Interviewer: The target is a DUF6894 family protein from Bradyrhizobium: MAFAGMPRYYFDIENGEPYRDEVGEDLTDDQAAWRTALRLSREIEDRLAPGGTWRVQVSNSRQVTVFKIEIKSEWVEVKPPH

The starting nanobody, numbered sequentially along its chain, is: QVQLVESGGGPVEAGGSLRLSCAASGRTDSIYVMAWFRQAPGKEREFLSVLILSSGRTSIADSVKGRFTMSRDPAKITVYLQMNGLKPEDTAVYYCAASSRLLGRFNPSEELYDDWGQGTQVTVSS

Predicted complex (target, then binder):
């Protein structure tokens, strides 16, 4: 008996306000889900401002987290010498 | 390089229904998501729904959940917005939008959408 469908992965994004992915995306395996997470991370980098933090959490249909990516930028204070 | 044409707007009585259509043409192979937005007079553009083109799966804004449904024609690049139980506060110009960006499905920000239709007016009378 053939397996039904492709595995479904969910991409939760946090940037101060959490976004829970209730839709998901059917992808062939964990490796495909990682590639999608990387593409998403690259889009986040294009929009990242100093002082921002983005988190991407990828889970499967059993609600098991398979990957996490965190992108953080910070303002760096210029300190006068002592 | 993507053209979007909305249709199906018009006057409707409160409690009624309308079905909006949006046909995409041009470089449609790059489209990841299509979405519906609306803008009432004097208000900011409001996100309503997004559809992942490859799967047909959708997400809908809480403000219209239970009344509005987004769908697609699996044979062509056309999406629909079925609007039921219409209220006077639903009066707005309804816009179709498309994006090649993955962020488009997660973030209701209009800035993530590069291609827009000209809009179709929906007017709900009491």
């Amino acid at each position: 008996m053939a397996f039904a469908g492709m595995p479904r992965y969910y991409f939760d994004i946090e940037n101060g306000e959490p976004y829970r992915d209730e839709v998901g995306e059917d992808l062939t395996d964990d490796q495909a889900a990682w590639r999608t997470a990387l593409r998403l991370s690259r889009e986040i980098e294009d929009r990242l401002a100093p002082g921002g933090t983005w988190r991407v959490q990828v889970s499967n249909s059993r609600q098991v987290t398979v990957f996490k990516i965190e992108i953080k930028s910070e303002w760096v204070e210029v300190k006068p010498p002592h | 390089q993507v053209q979007l044409v909305e249709s199906g707007g018009g006057p409707v009585e409160a409690g009624g229904s309308l079905r909006l259509s949006c046909a995409a043409s041009g470089r449609t192979d790059s489209i990841y998501v299509m979405a519906w937005f609306r803008q009432a007079p004097g208000k900011e553009r409001e996100f309503l729904s997004v559809l992942i083109l490859s799967s047909g799966r959708t997400s809908i804004a809480d403000s219209v959940k239970g009344r509005f449904t987004m769908s697609r024609d699996p044979a062509k690049i056309t999406v629909y917005l079925q609007m039921n139980g219409l209220k006077p506060e639903d009066t707005a110009v309804y816009y179709c939008a498309a994006s090649s960006r993955l962020l488009g499905r997660f973030n209701p920000s209009e800035e993530l959408y590069d291609d827009w239709g000209q809009g179709t007016q929906v007017t709900v009378s009491s």

Nothing here is measured; all structures and binding effects are predictions.

Is the effect of the binder changes S100A and R105P on affinity positive, negative or null?

Designer: Strongly negative, as predicted. In the binder's CDR3 loop, S100 only grazes target E43, while R105 forms salt bridges with target D21 and E25 and a hydrogen bond to the G24 backbone. The variant has no reliable bound structure. Proline may distort the loop, but the two changes can't be separated.

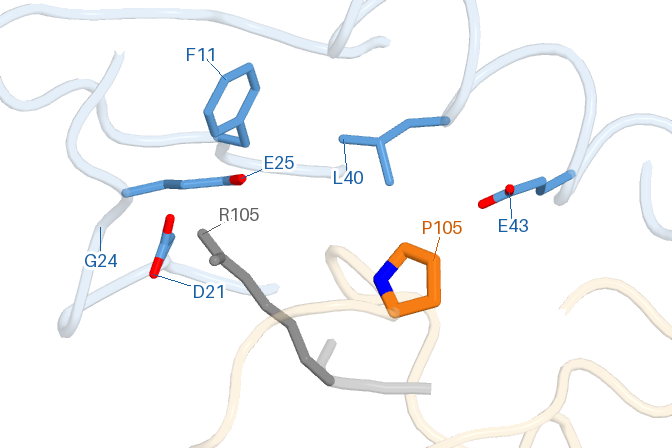
R105P near target D21, G24 and E25, with the old side chain gray, the new one orange and target residues blue. The close-ups each come from a single predicted structure, whose polar contacts are dashed; the text follows the consensus of the predictions, so the two can differ.

Interviewer: Does L103K with L112F weaken or strengthen the binder's grip?

Designer: It weakens the predicted grip. L103 lies against target helix residues L40, E43 and I44. Lysine adds a hydrogen bond to the E43 backbone but loses L40, perhaps because a charge suits that oily surface poorly. F112 also loses leucine's faint contact with target R47.

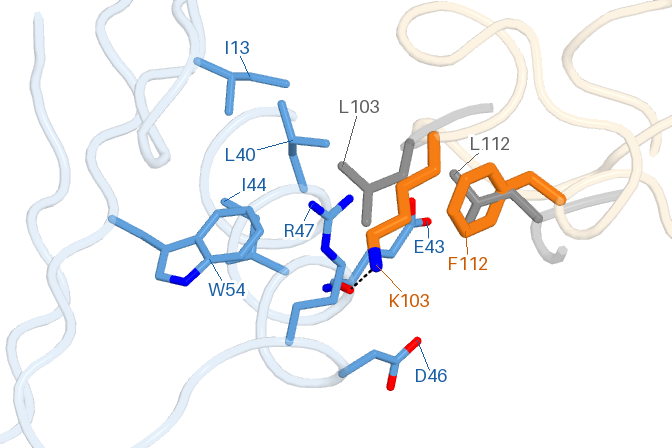
L103K and L112F with target L40, E43, I44 and R47.

Interviewer: Assume T58A and N107V are introduced. Is binding predicted to drop?

Designer: No, it's predicted to rise, and this variant becomes the template. Binder position 58, in CDR2, brushes target V23 either way. In CDR3, N107 has no lasting contact, and valine only just reaches target R47. Such faint contacts don't explain the gain.

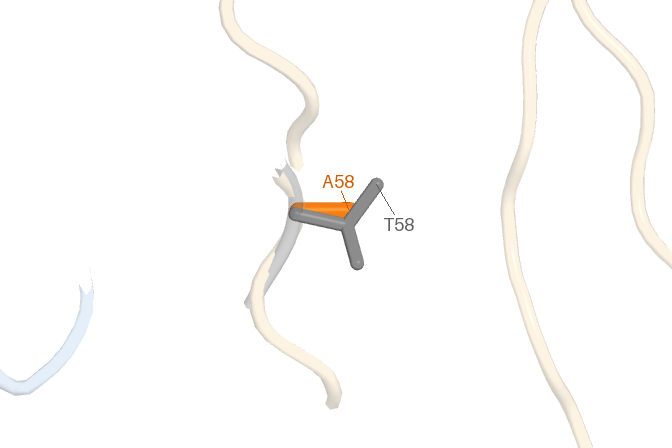
T58A, with no target residue close enough to be drawn.

Interviewer: Should L102D be considered a downgrade from that template?

Designer: Yes, a large predicted downgrade. Binder L102 rests on target R39, L40 and E43. Aspartate keeps the backbone hydrogen bond to E43 and gains a salt bridge with R39, but brings its negative charge close to E43. That repulsion and the lost hydrophobic bulk probably outweigh the bridge. Elsewhere, binder K65 pairs with target E22, and binder Y32 loses its hydrogen bond to target E25.

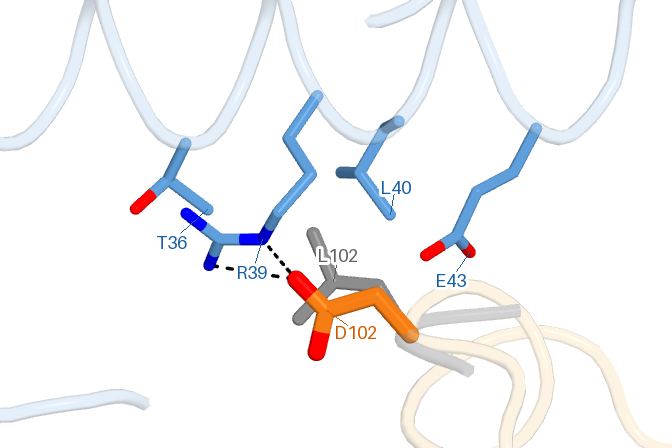
L102D with target T36, R39, L40 and E43.

Interviewer: What about L103N with F106P? Worth it?

Designer: Probably not; binding is predicted to fall sharply. L103 covers the target helix, and F106 nestles among target F11, I13, Y19, D21 and L40. With both large hydrophobic side chains gone, the binder can't be placed with confidence, which suggests that one or both anchor it.

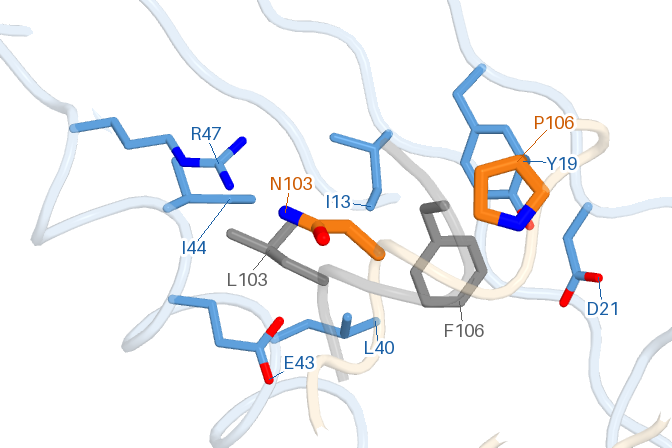
L103N and F106P with target I13, Y19, L40 and I44.

Interviewer: Is the effect of F106H alone positive, negative or null?

Designer: Negative, by prediction. Histidine still meets target F11 and I13 and adds a hydrogen bond to the F11 backbone, but loses Y19, D21 and L40. Although binder I52 now reaches target V23, the smaller, more polar ring seems to fill the space between strand and helix less well.

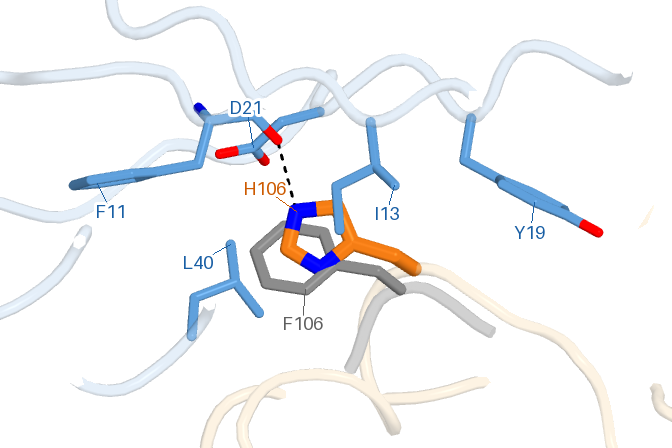
F106H with target F11, I13, Y19, D21 and L40.

Interviewer: Do L103I and F106R together loosen or tighten the hold?

Designer: They greatly loosen the modelled hold. Isoleucine keeps target L40 but trades packing against E43 and I44 for I13. Arginine retains target F11, I13 and L40 and forms a salt bridge with E25, while binder R105 loses its bond to target G24. A charge among hydrophobic residues may be costly, though isoleucine's different branching could also matter.

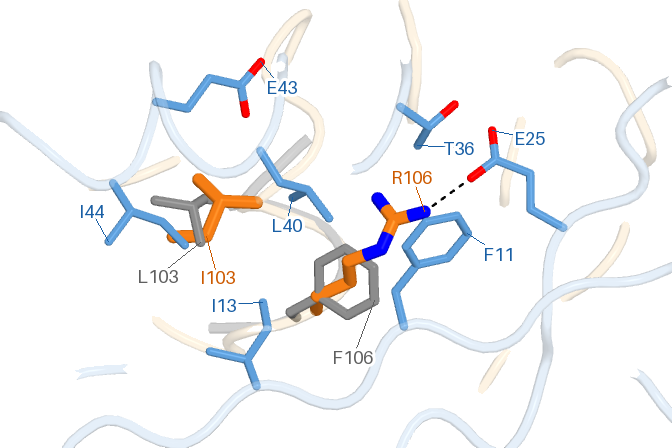
L103I and F106R with target F11, I13, E25 and L40.

Interviewer: Suppose R101L goes in. Is binding expected to drop?

Designer: No, it's expected to rise, and L101 joins the template. Arginine at this CDR3 position hardly reaches target E43, whereas leucine settles against it, plausibly using the carbon stretch of the glutamate side chain. Binder K65 also gains a salt bridge with target E22, and binder V107 meets target W54, although binder E111 loses its bridge to target R47.

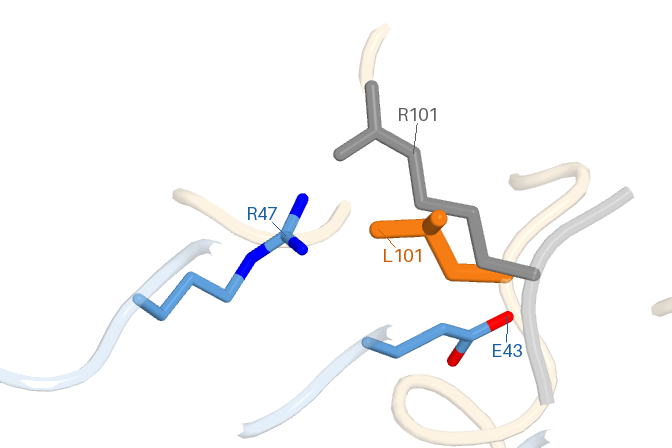
R101L with target E43 and R47.

Interviewer: Does R57Q count as a downgrade?

Designer: No, it's predicted to be a lateral move. R57, in CDR2, lies on target V23 and hydrogen bonds to its backbone, but sits near the positive target R8. Glutamine only skims both, so lost contact and relieved repulsion may cancel. The template keeps arginine.

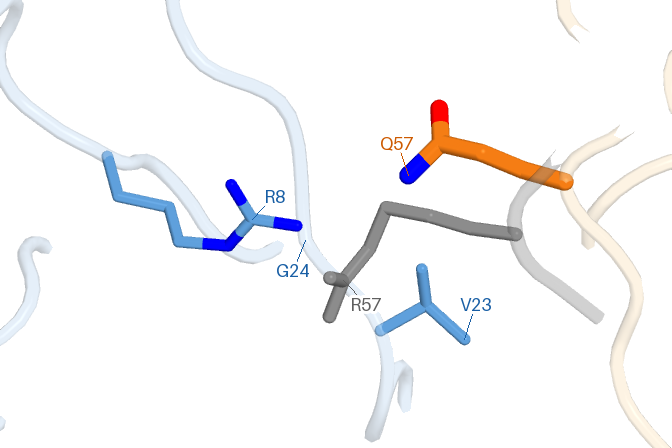
R57Q with target R8, V23 and G24.

Interviewer: Is G104A with F106Y worth making?

Designer: Probably, yes. A gain is predicted, and both enter the template. Binder position 104 has no stable target contact before or after. Tyrosine meets the same target residues as phenylalanine, F11, I13, D21 and L40, so the aromatic fit is preserved. Binder V107 shifts from target W54 to I13. Alanine might stiffen the loop, but the contacts don't reveal which change helps.

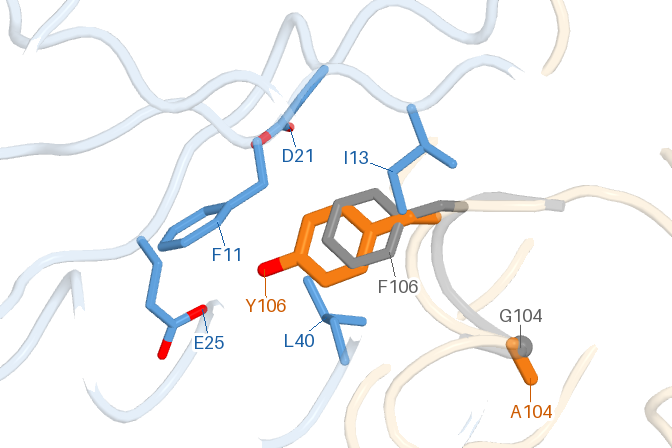
F106Y and G104A with target F11, I13, D21 and L40.

Interviewer: Is the effect of reverting with A58T and V107N positive, negative or null?

Designer: The predicted effect is negative. Binder position 58 remains marginal to target V23. V107 by now presses against target I13 and Y19, whereas asparagine makes only glancing contacts with those two, N15 and W54. Lost hydrophobic packing is a plausible cause, though neither reversion is isolated.

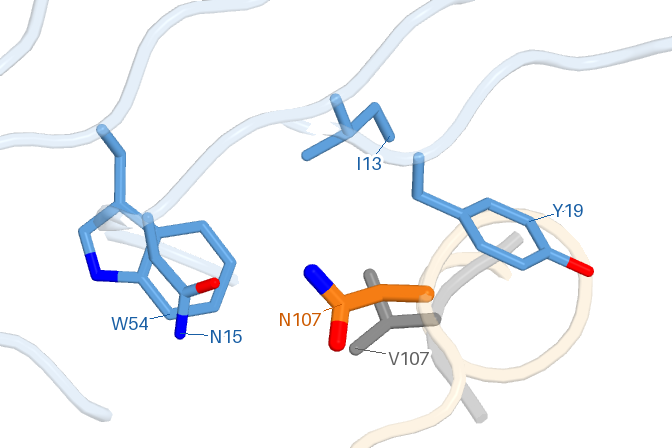
V107N with target I13, N15, Y19 and W54.

Interviewer: Does R105P with E111D weaken or strengthen the grip?

Designer: It's predicted to weaken it. Proline gives up arginine's bonds to target D21, E25 and G24 and barely reaches Y19. Binder V107 also loses target Y19, which instead hydrogen bonds with binder S59. At position 111, later in CDR3, either acid only brushes target R47.

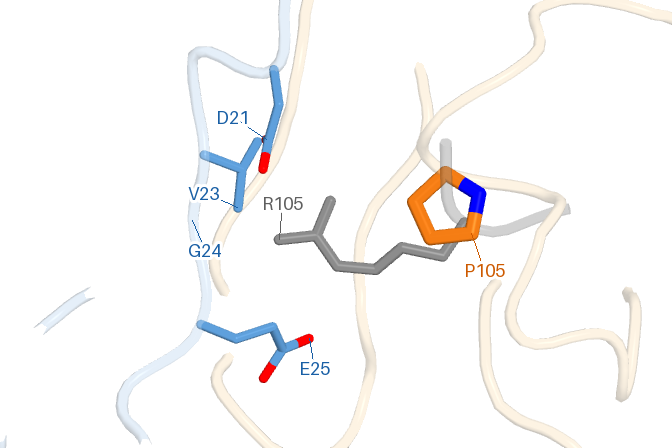
R105P with target D21, V23, G24 and E25.

Interviewer: Assume E111D is introduced alone. Is binding predicted to drop?

Designer: No, it's predicted to stay level, and the template keeps E111. A faint contact with target R47 becomes a hydrogen bond from the binder's backbone. This points to proline as the likely problem in the previous variant.

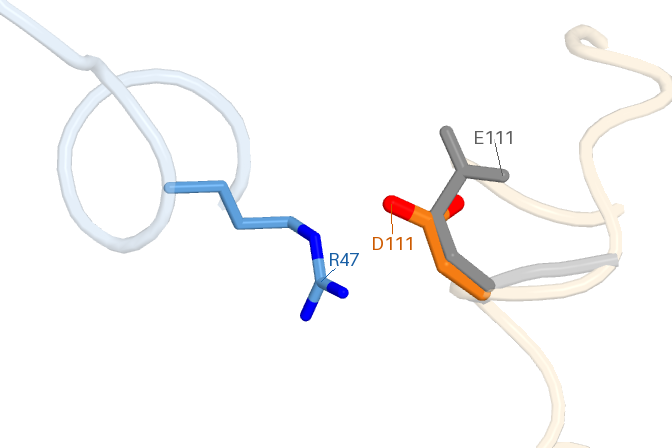
E111D with target R47.

Interviewer: Is the variant with L101E and L103D a downgrade?

Designer: Yes, a severe one in the prediction. L101 rests on target E43, and L103 on L40, E43, I44 and W54. With the two acids, no dependable binding arrangement emerges. They probably repel target E43 while removing hydrophobic cover from the helix.

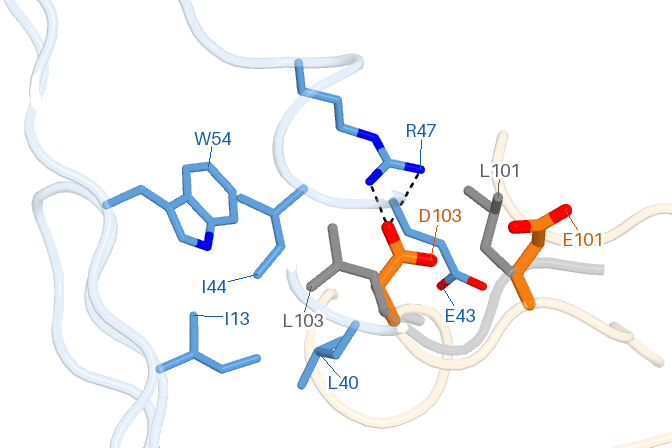
L103D and L101E with target L40, E43, I44 and W54.

Interviewer: How about L102R with V107L? Worth it?

Designer: Probably not; a steep fall in binding is predicted. Arginine gains a salt bridge with target E25, but leaves L40 and sits by the positive R39. L107 meets target W54 instead of I13 and Y19, and binder P108 loses target Y19 as binder Y106 picks it up. Repulsion, rearranged packing or both could be responsible.

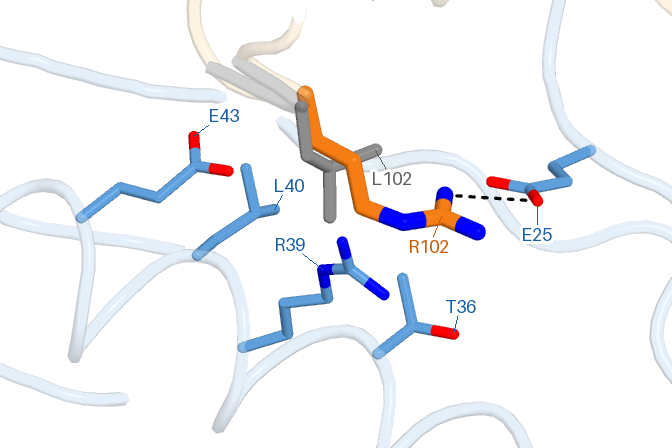
L102R with target E25, R39, L40 and E43.

Interviewer: Is the effect of R105Y positive, negative or null?

Designer: Positive, as computed, so Y105 joins the template. Tyrosine gives up the salt bridges to target D21 and E25 and the bond to G24, and merely grazes V23. However, binder R57 now pairs with target E25 and is no longer close to target R8, while binder Y32 settles on target R39. The gain may come from those neighbours. It also suggests that proline's trouble here goes beyond lost salt bridges, perhaps to backbone shape.

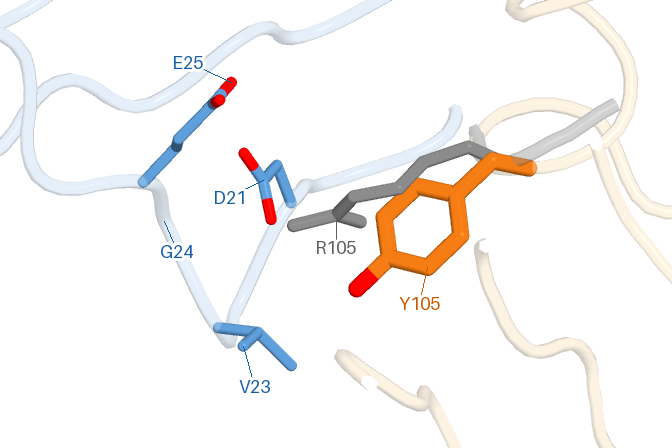
R105Y with target D21, V23, G24 and E25.

Interviewer: Does E111G loosen or tighten the hold?

Designer: Neither; the predicted hold is essentially unchanged, and the template stays. Binder position 111 bonds to target R47 through its backbone, which glycine can do too.

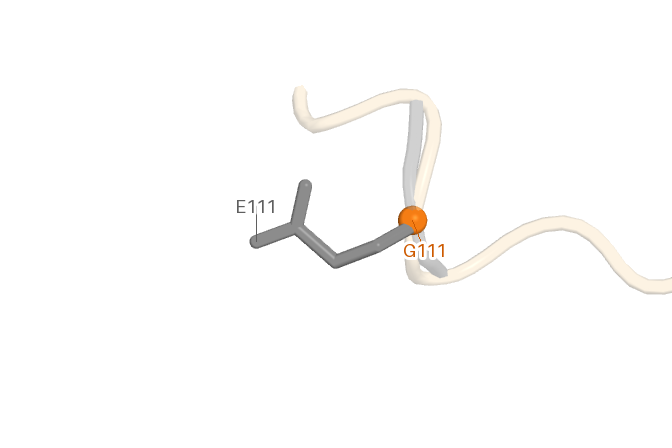
E111G, with no target residue near enough to be drawn.

Interviewer: Suppose L101Y and L102I go in. Is binding expected to drop?

Designer: Yes, it's expected to drop. Tyrosine keeps leucine's contacts with target E43 and R47 and adds a hydrogen bond to D46. Isoleucine keeps target R39, L40 and the bond to E43. Binder Y32 comes off target R39, but otherwise the contacts offer little explanation.

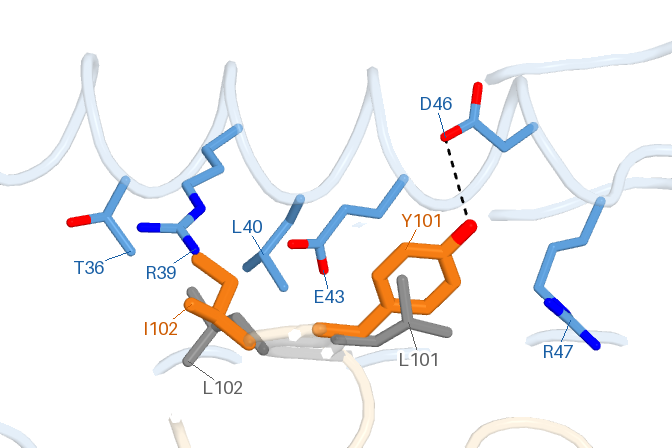
L102I and L101Y with target R39, L40, E43, D46 and R47.

Interviewer: Should L102S be considered a downgrade?

Designer: Yes, a predicted downgrade. Serine adds hydrogen bonds to target R39 and E43 but loses leucine's contact with L40, and binder Y32 again leaves target R39. Polar bonds appear not to replace leucine's fit against this helix.

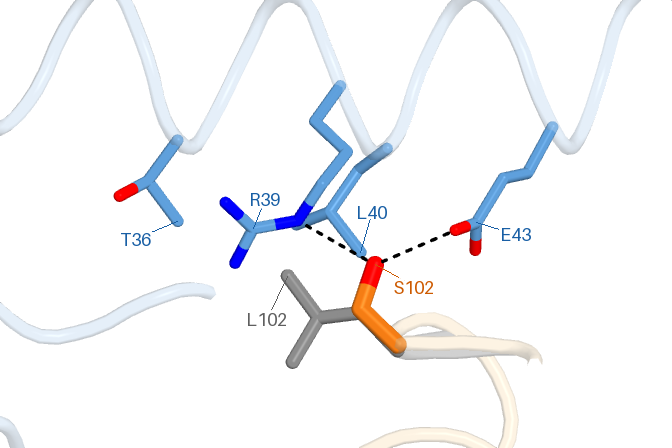
L102S with target T36, R39, L40 and E43.

Interviewer: Which design comes out best overall?

Designer: The template carrying T58A, R101L, G104A, R105Y, F106Y and N107V. It is predicted to bind far better than the start, with a confidently modelled interface. Its sequence is: QVQLVESGGGPVEAGGSLRLSCAASGRTDSIYVMAWFRQAPGKEREFLSVLILSSGRASIADSVKGRFTMSRDPAKITVYLQMNGLKPEDTAVYYCAASSLLLAYYVPSEELYDDWGQGTQVTVSS

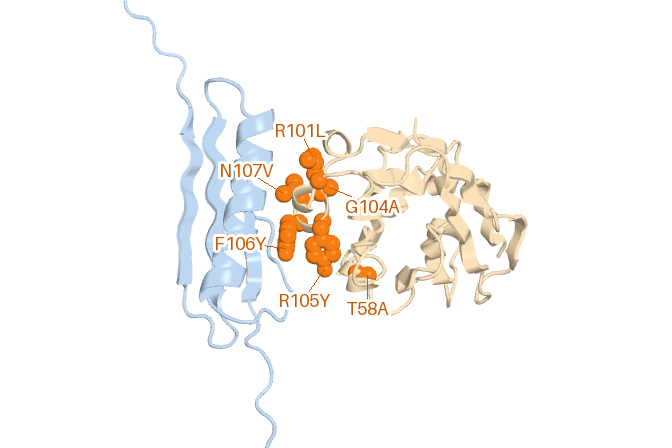
The final complex, with the target pale blue, the binder pale orange and side chains that differ from the start as orange spheres.

Interviewer: What does this target want from a binder?

Designer: The predictions favor a largely hydrophobic CDR3. Leucines at binder positions 101, 102 and 103 cover the target helix from R39 to R47, and the latter two bond to target E43 through their backbones. Tyrosine or phenylalanine at 106 suits target F11, I13 and L40, and valine at 107 suits target I13 and Y19. The evidence for 103 and 107 comes only from paired changes.

Around that core, tyrosine is favored at 105, with binder R57 and K65 pairing with target E25 and E22. The side chain at 111 matters little. The predictions disfavor proline at 105, histidine at 106, and charged or small polar residues at 102 and 103, even when they add a salt bridge or hydrogen bond.